Designing a nanobody against a PIN-family toxin

Target, a putative PIN-family toxin of a toxin-antitoxin system from PVC-group bacteria: MKQLPRIVIDTNVFLSALRSRQGASSKLLSQVGDKRFVTCISAPLIFEYEATAKREQRPKKPAEKDIDDILDYLCAVGEAVKTSYLWRPMAKDPQDEMLVELAVAGGCGRIITFNKRDLPDVGRIGIKLQTPKEFLMEMEK

Starting nanobody: EVQLVESGGGLVQAGESLRLSCAASGSISGASWVGWYRQPPGKQREGVAAIFNDGVADYAESVKGRFAISKANAKNTVYLQMNSLRPEDTAVYYCKVSISGDGYWGQGTQVTVSS

In silico complex, binder last:
Amino acid sequence: MKQLPRIVIDTNVFLSALRSRQGASSKLLSQVGDKRFVTCISAPLIFEYEATAKREQRPKKPAEKDIDDILDYLCAVGEAVKTSYLWRPMAKDPQDEMLVELAVAGGCGRIITFNKRDLPDVGRIGIKLQTPKEFLMEMEK
Amino acid sequence: EVQLVESGGGLVQAGESLRLSCAASGSISGASWVGWYRQPPGKQREGVAAIFNDGVADYAESVKGRFAISKANAKNTVYLQMNSLRPEDTAVYYCKVSISGDGYWGQGTQVTVSS
Repeated sequence: MKQLPRIVIDTNVFLSALRSRQGASSKLLSQVGDKRFVTCISAPLIFEYEATAKREQRPKKPAEKDIDDILDYLCAVGEAVKTSYLWRPMAKDPQDEMLVELAVAGGCGRIITFNKRDLPDVGRIGIKLQTPKEFLMEMEK
Repeated sequence: EVQLVESGGGLVQAGESLRLSCAASGSISGASWVGWYRQPPGKQREGVAAIFNDGVADYAESVKGRFAISKANAKNTVYLQMNSLRPEDTAVYYCKVSISGDGYWGQGTQVTVSS
């Protein structure tokens, strides 16, 4: 049998899922426990999710308890990966470098993000950049 | 419900070490994850270290290599060993434990690192 796809979810996708229950980001997040793909996480990534979600000031902002519940769920069903420096940093933005480091350390072939233009060209090391919609469409085939 | 009490903070010089303890009023062996956070003066609370449910420990970049998180389930206690302290590590340090979808926080312990 084929090995399950291994993904890293960028913070902008996580935030998008919290903003709208009707989009591909929300659908992706609802499926992280369905055992059709492996979601890789790290302490820096979880801390970034938490800080940005709780700092966001919007009329539809989830309560802190709801954010905590979602993060707890991700930590329960995701695969935690201890991150380390890449020998050759691929991005100057520390947040983008964190995503690449996690994907490399976790053997993740995909980073799910809306910011494909702003991330380094990780295709050279075998990592696809996909939107949540692109990934979900691929999984449905 | 679980209550958490941090201890071990204090005033130290740069380069010194401190060990923080977080005593839980109930079992933490079933936690989804446990962690340490800190709130520097005038800044938002930020994550420092975590242990996930599979035992993996990991850290914020700013403390990696200097801090070590551990958990003693038999004592219902989480620890943070802080080595090579710097003035920028000055903060109130908080313990967090997530159990069954509920996050529990301690009241915090002050760590002040003078140059």

Numbering runs sequentially along each chain and follows no antibody scheme. The site on the target is largely helical. One stretch supplies A43, I46, F47 and E50, and another supplies K65, D68, D69, D72, C75 and A76. Beside them lie the strand residue I41 and a loop running from E79 to Y85. The nanobody meets this surface with its three CDR loops and part of its framework.

All structures and effects here are computed, not measured, and come from comparing predicted interfaces. Each candidate makes one substitution in the best design so far and is judged against that design.

1. The first candidate is S32D, in CDR1, where the serine only grazes the target's D72. Introduce S32D and what you get is a large decline in predicted binding. The model cannot place the variant with confidence, so there are no new contacts to read. Repulsion between the new aspartate and D72 is a plausible cause. Serine stays.

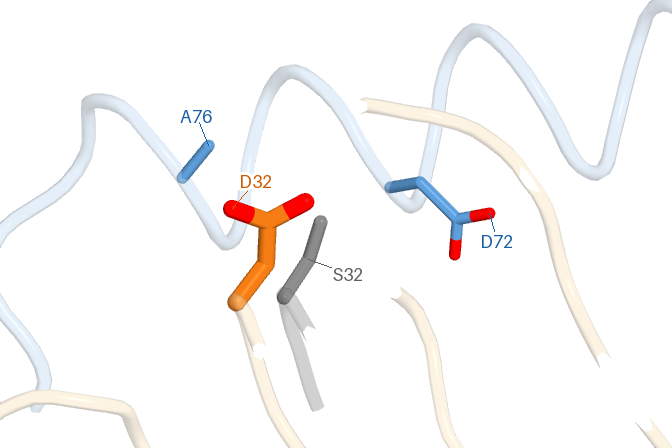
S32D beside the target's D72 and A76, with the old side chain gray, the new one orange and target residues blue. These views use one predicted model apiece and draw its polar contacts as dashes; the text follows the consensus of the predictions, so the two can differ.

2. K96S changes a CDR3 lysine that forms salt bridges with the target's E50 and D68, although it also lies near the target's K54. The model suggests that K96S leaves affinity far lower than before. No reliable binding geometry emerges. Serine is short and neutral, so the likely cost is the loss of the charge pairing. Lysine stays.

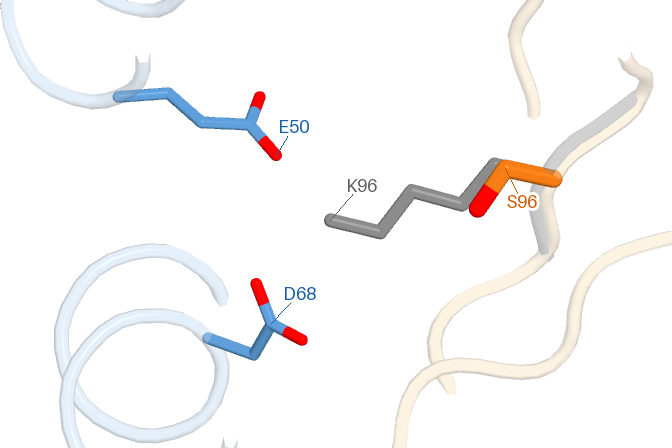
K96S laid onto the earlier design's pose, with the target's E50 and D68.

3. S100G removes a CDR3 side chain that has no lasting contact with the target. The S100G variant, modelled in complex with the target, is seemingly a stronger binder. Glycine makes no consistent contact either, so the contacts do not explain the gain, though its backbone freedom may help the loop settle. S100G is carried forward.

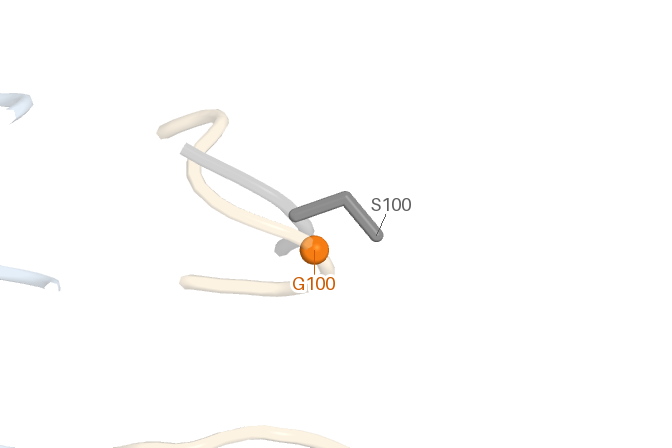
S100G, with no target residue close enough to be drawn.

4. N53E alters a CDR2 asparagine that brushes the target's C75 and A76. Introduce N53E and predicted binding falls steeply. The glutamate only skims A76, and the nanobody's D58 loses its hydrogen bond to the backbone of the target's A43. An added negative charge may be unwelcome on a surface that includes D72 and E79. The substitution is dropped.

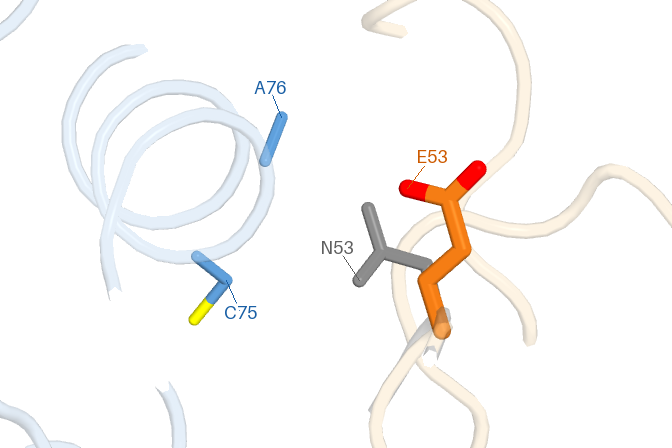
N53E near the target's C75 and A76.

5. N53A shortens the same asparagine, with its light contact to the target's C75 and A76. The model suggests that N53A leaves affinity about where it was. Alanine has no persistent contact, which implies that the amide contributes little and that glutamate's penalty comes from what it adds. The best design so far is unchanged.

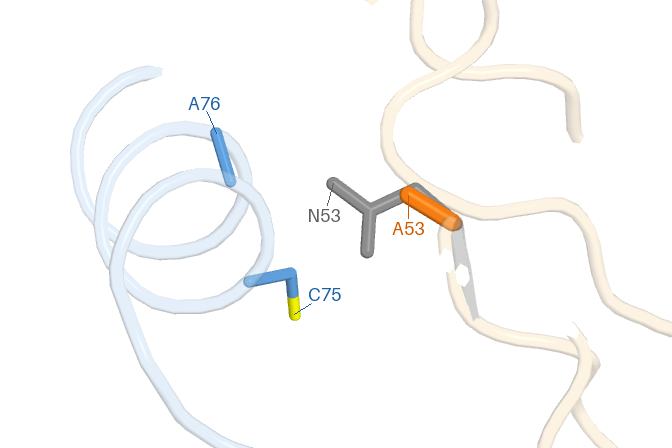
N53A near the target's C75 and A76.

6. W33F shrinks a CDR1 tryptophan that rests against the target's I46, F47 and C75. Modelled in complex, the W33F variant is seemingly no different as a binder. Phenylalanine keeps only C75. The nanobody's G103 backbone gains a hydrogen bond to the target's D72, while its V56 and K64 lose contacts with the target's A80 and T83, respectively. These changes may offset one another. Tryptophan stays.

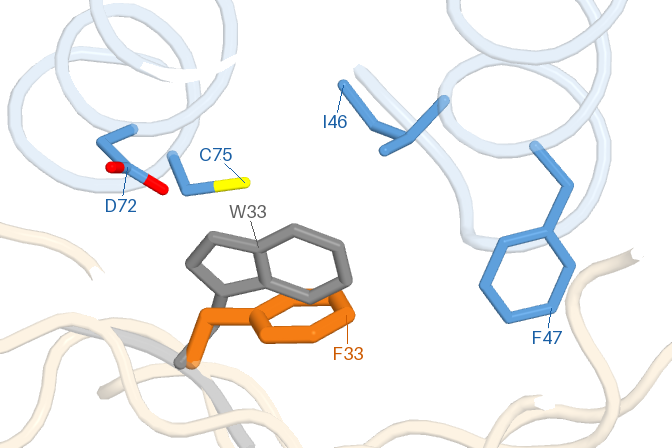
W33F with the target's I46, F47, D72 and C75.

7. W33K puts a flexible, charged chain in place of that ring and its contacts with the target's I46, F47 and C75. Introduce W33K and what you get is a decline in predicted binding. Lysine also keeps only C75. Despite new contacts elsewhere, the salt bridge from the nanobody's D102 to the target's K65 disappears. Since phenylalanine is tolerated, this nonpolar patch probably prefers a ring to a charge. W33K is set aside.

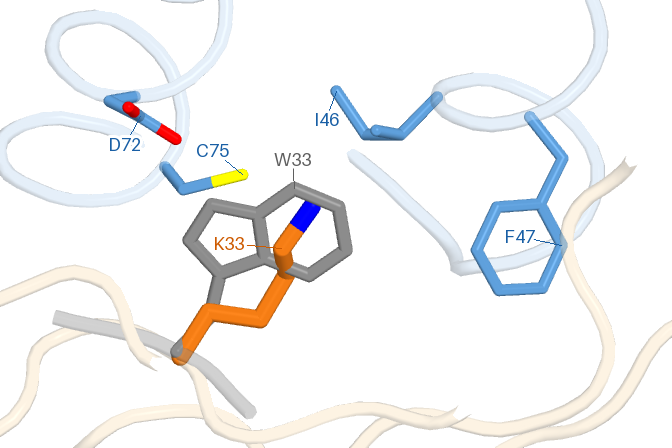
W33K with the target's I46, F47, D72 and C75.

8. K96H returns to the CDR3 lysine, which in the best design so far pairs with the target's D68. The model suggests that K96H leaves affinity much lower. The nanobody adopts a different pose, with histidine against the target's G107. Histidine is shorter and mostly neutral, so, like serine, it probably cannot anchor the nanobody at the acidic residues. Lysine is retained.

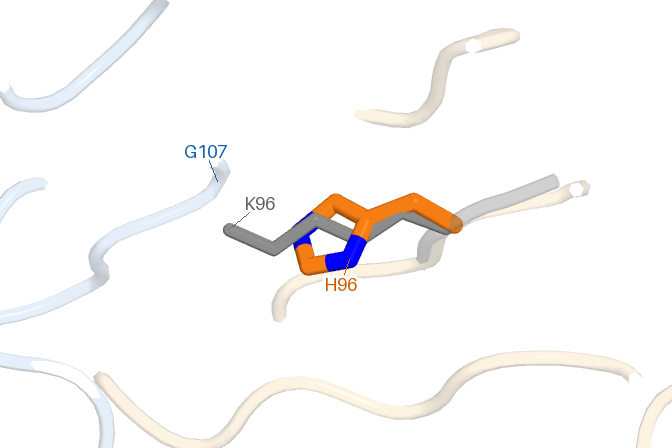
K96H and the target's G107, with the old binder laid onto the new pose.

9. D54N turns a CDR2 aspartate, in faint contact with the target's A80, into its neutral amide. The modelled D54N variant is seemingly a stronger binder. Asparagine forms a hydrogen bond with the A80 backbone. Unlike aspartate, it can donate to a backbone carbonyl, and it also removes a negative charge near the target's E79. Either could help. D54N joins S100G in the best design so far.

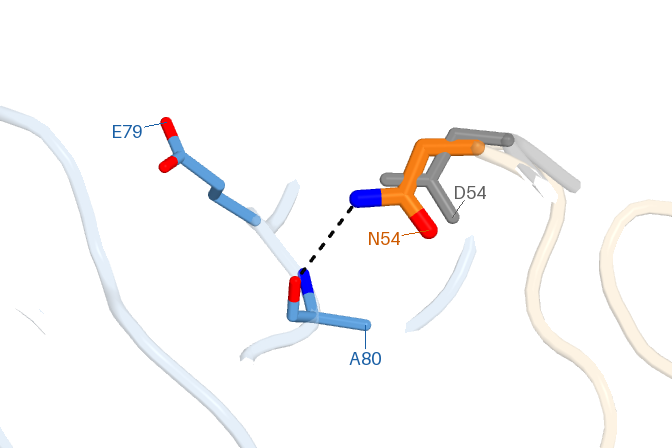
D54N beside the target's E79 and A80.

10. W33Y replaces the CDR1 tryptophan, which now lies against the target's I46 and C75 and hydrogen-bonds to D72. Introduce W33Y and there is no real shift in predicted binding. Tyrosine holds only C75. The nanobody's A60 reaches the target's F47 and its G103 backbone bonds to D72, but its Y37 lets go of the target's E50. A smaller aromatic ring again appears adequate. Tryptophan remains.

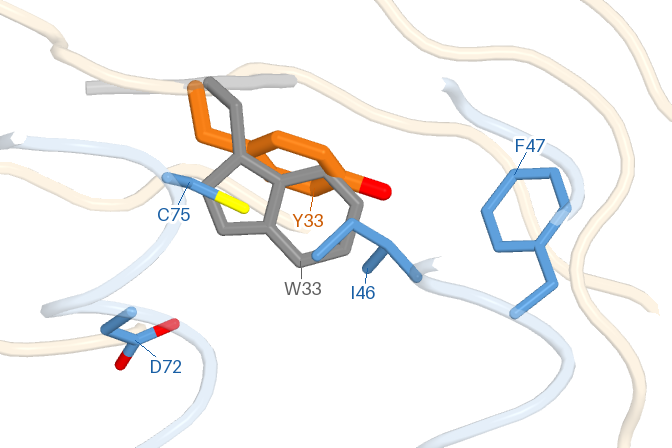
W33Y with the target's I46, F47, D72 and C75.

11. A50Q enlarges a CDR2 alanine that sits lightly against the target's A43 and F47. The model suggests that A50Q leaves affinity lower than before. Glutamine extends toward I46 and C75 as well, but all its contacts are slight. A polar amide probably fits poorly in this confined, nonpolar space. Alanine stays.

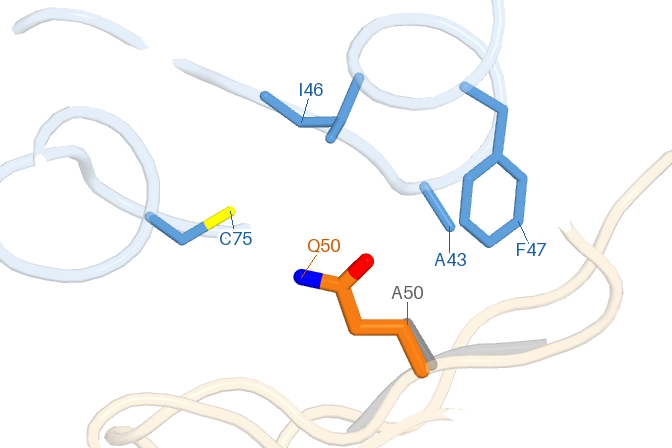
A50Q among the target's A43, I46, F47 and C75.

12. D102T changes a CDR3 aspartate that by now has only marginal contact with the target's K65 and D72. Modelled with the target, the D102T variant is seemingly a stronger binder. Threonine merely brushes K65. The nanobody's W33 gives up its hydrogen bond to D72, while its S32 settles against that residue, bonding to both side chain and backbone. Removing an acid near the target's D69 and D72 may permit this rearrangement. D102T is carried forward.

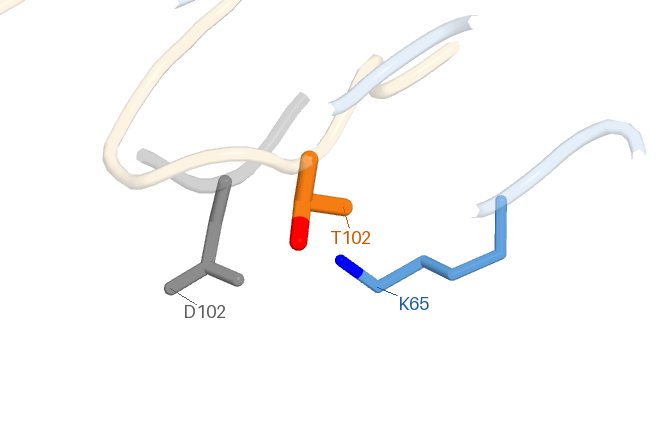
D102T beside the target's K65.

13. N53S revisits the CDR2 asparagine, which now hydrogen-bonds to the backbone of the target's A76. Introduce N53S and predicted binding is essentially unchanged. Serine loses the bond and only grazes the target's C75. Together with alanine, this suggests that a small neutral residue is enough here. Asparagine is kept.

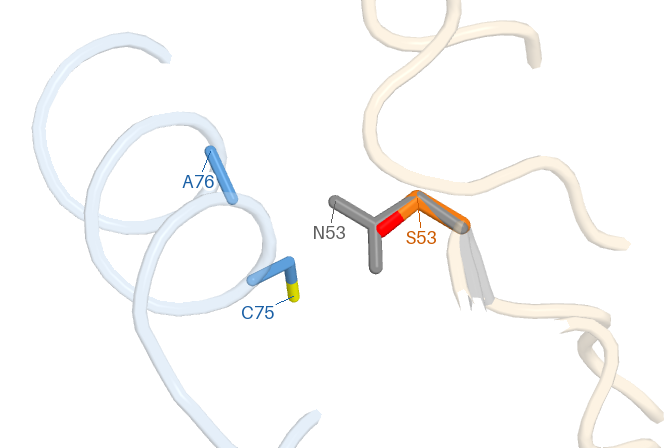
N53S near the target's C75 and A76.

14. A50W places the largest side chain where the CDR2 alanine just reaches the target's A43 and F47. The model suggests that A50W leaves affinity far lower. It finds no trustworthy arrangement for the complex. Tryptophan is largely nonpolar, so polarity alone cannot account for both this result and glutamine's, and lack of room is the likelier common cause. Alanine is retained.

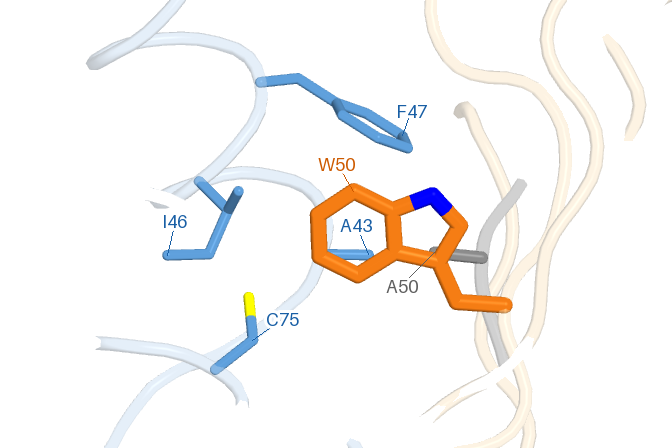
A50W with the target's A43, I46, F47 and C75.

15. F52Y adds a hydroxyl to a CDR2 phenylalanine nestled among the target's I41, S42, A43, I46, C75 and A80. The modelled F52Y variant is seemingly a much weaker binder. Tyrosine bonds to the A43 backbone but loses S42 and I46. The nanobody's K96 and G103 gain interactions with the target's D72, while its S32 loses hold of that residue. The pocket probably cannot take the hydroxyl without displacing the ring. Phenylalanine stays.

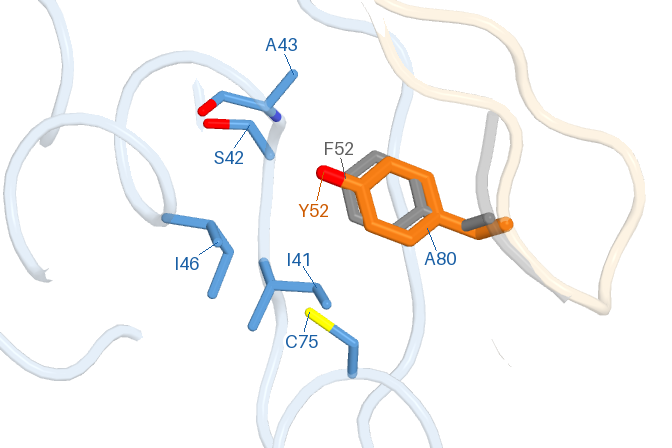
F52Y among the target's I41, S42, A43, I46, C75 and A80.

16. F52L swaps the same ring, seated between the target's I41, I46, C75 and their neighbors, for a branched aliphatic chain. Introduce F52L and what you get is a decline in predicted binding. Leucine retains S42, A43 and A80 but misses I41, I46 and C75, and the nanobody's S32 again parts from the target's D72. Leucine is suitably nonpolar but apparently too small to fill the pocket. F52L is dropped.

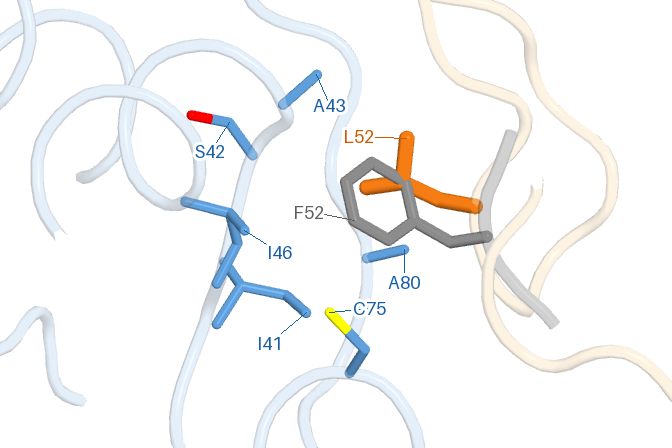
F52L among the target's I41, S42, A43, I46, C75 and A80.

17. F52K offers a charged chain to the pocket where phenylalanine meets the target's I41, A43, I46 and C75. The model suggests that F52K leaves affinity far lower than before. The pose shifts, with lysine lying against the target's A80 and bonding to the V81 backbone, and the nanobody's S32 loses D72 once more. The charge probably avoids the nonpolar pocket and leaves it unfilled. Phenylalanine remains.

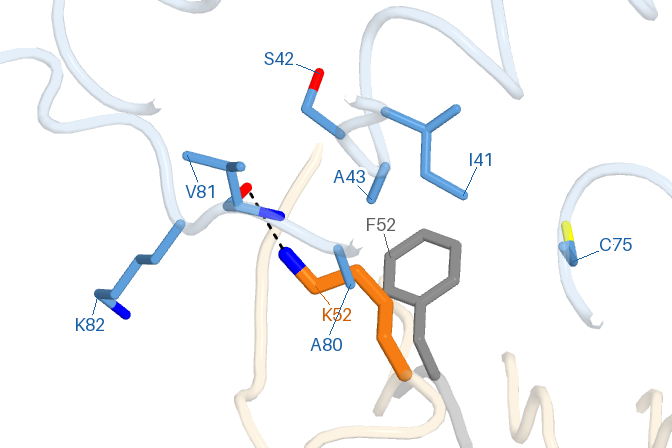
F52K with the target's I41, A43, C75, A80 and V81.

The best design overall carries D54N, S100G and D102T. It is predicted to bind far better than the starting nanobody, and its interface is modelled with confidence.

Final nanobody: EVQLVESGGGLVQAGESLRLSCAASGSISGASWVGWYRQPPGKQREGVAAIFNNGVADYAESVKGRFAISKANAKNTVYLQMNSLRPEDTAVYYCKVSIGGTGYWGQGTQVTVSS

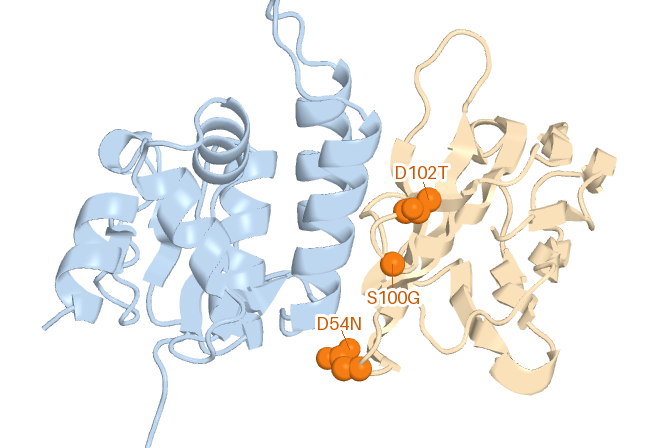
The whole final complex, with the target pale blue, the nanobody pale orange and the side chains that differ from the start as orange spheres.

What does this target want from a binder? The predictions favor nonpolar coverage of the patch around its A43, I46, F47 and C75. On the nanobody, that means phenylalanine at 52, an aromatic ring at 33 and a small residue at 50. They also favor lysine at 96, pairing with the target's E50 and D68.

Around this core, the models prefer neutral hydrogen-bonding groups: the nanobody's S32 against the target's D72, and its N54 against the A80 backbone. Glycine at 100 and threonine at 102 suit CDR3, while 53 accepts asparagine, alanine or serine. The nanobody's Y37, V56, D58 and K64 also contribute contacts, but their needs are untested.

The predictions argue against acids at nanobody positions 32, 53, 54 and 102, bulk at 50, lysine at 33, and any of the replacements tried at 52 or 96. As tyrosine at 52 illustrates, a new hydrogen bond is no guarantee of better predicted binding when it comes at the expense of fit.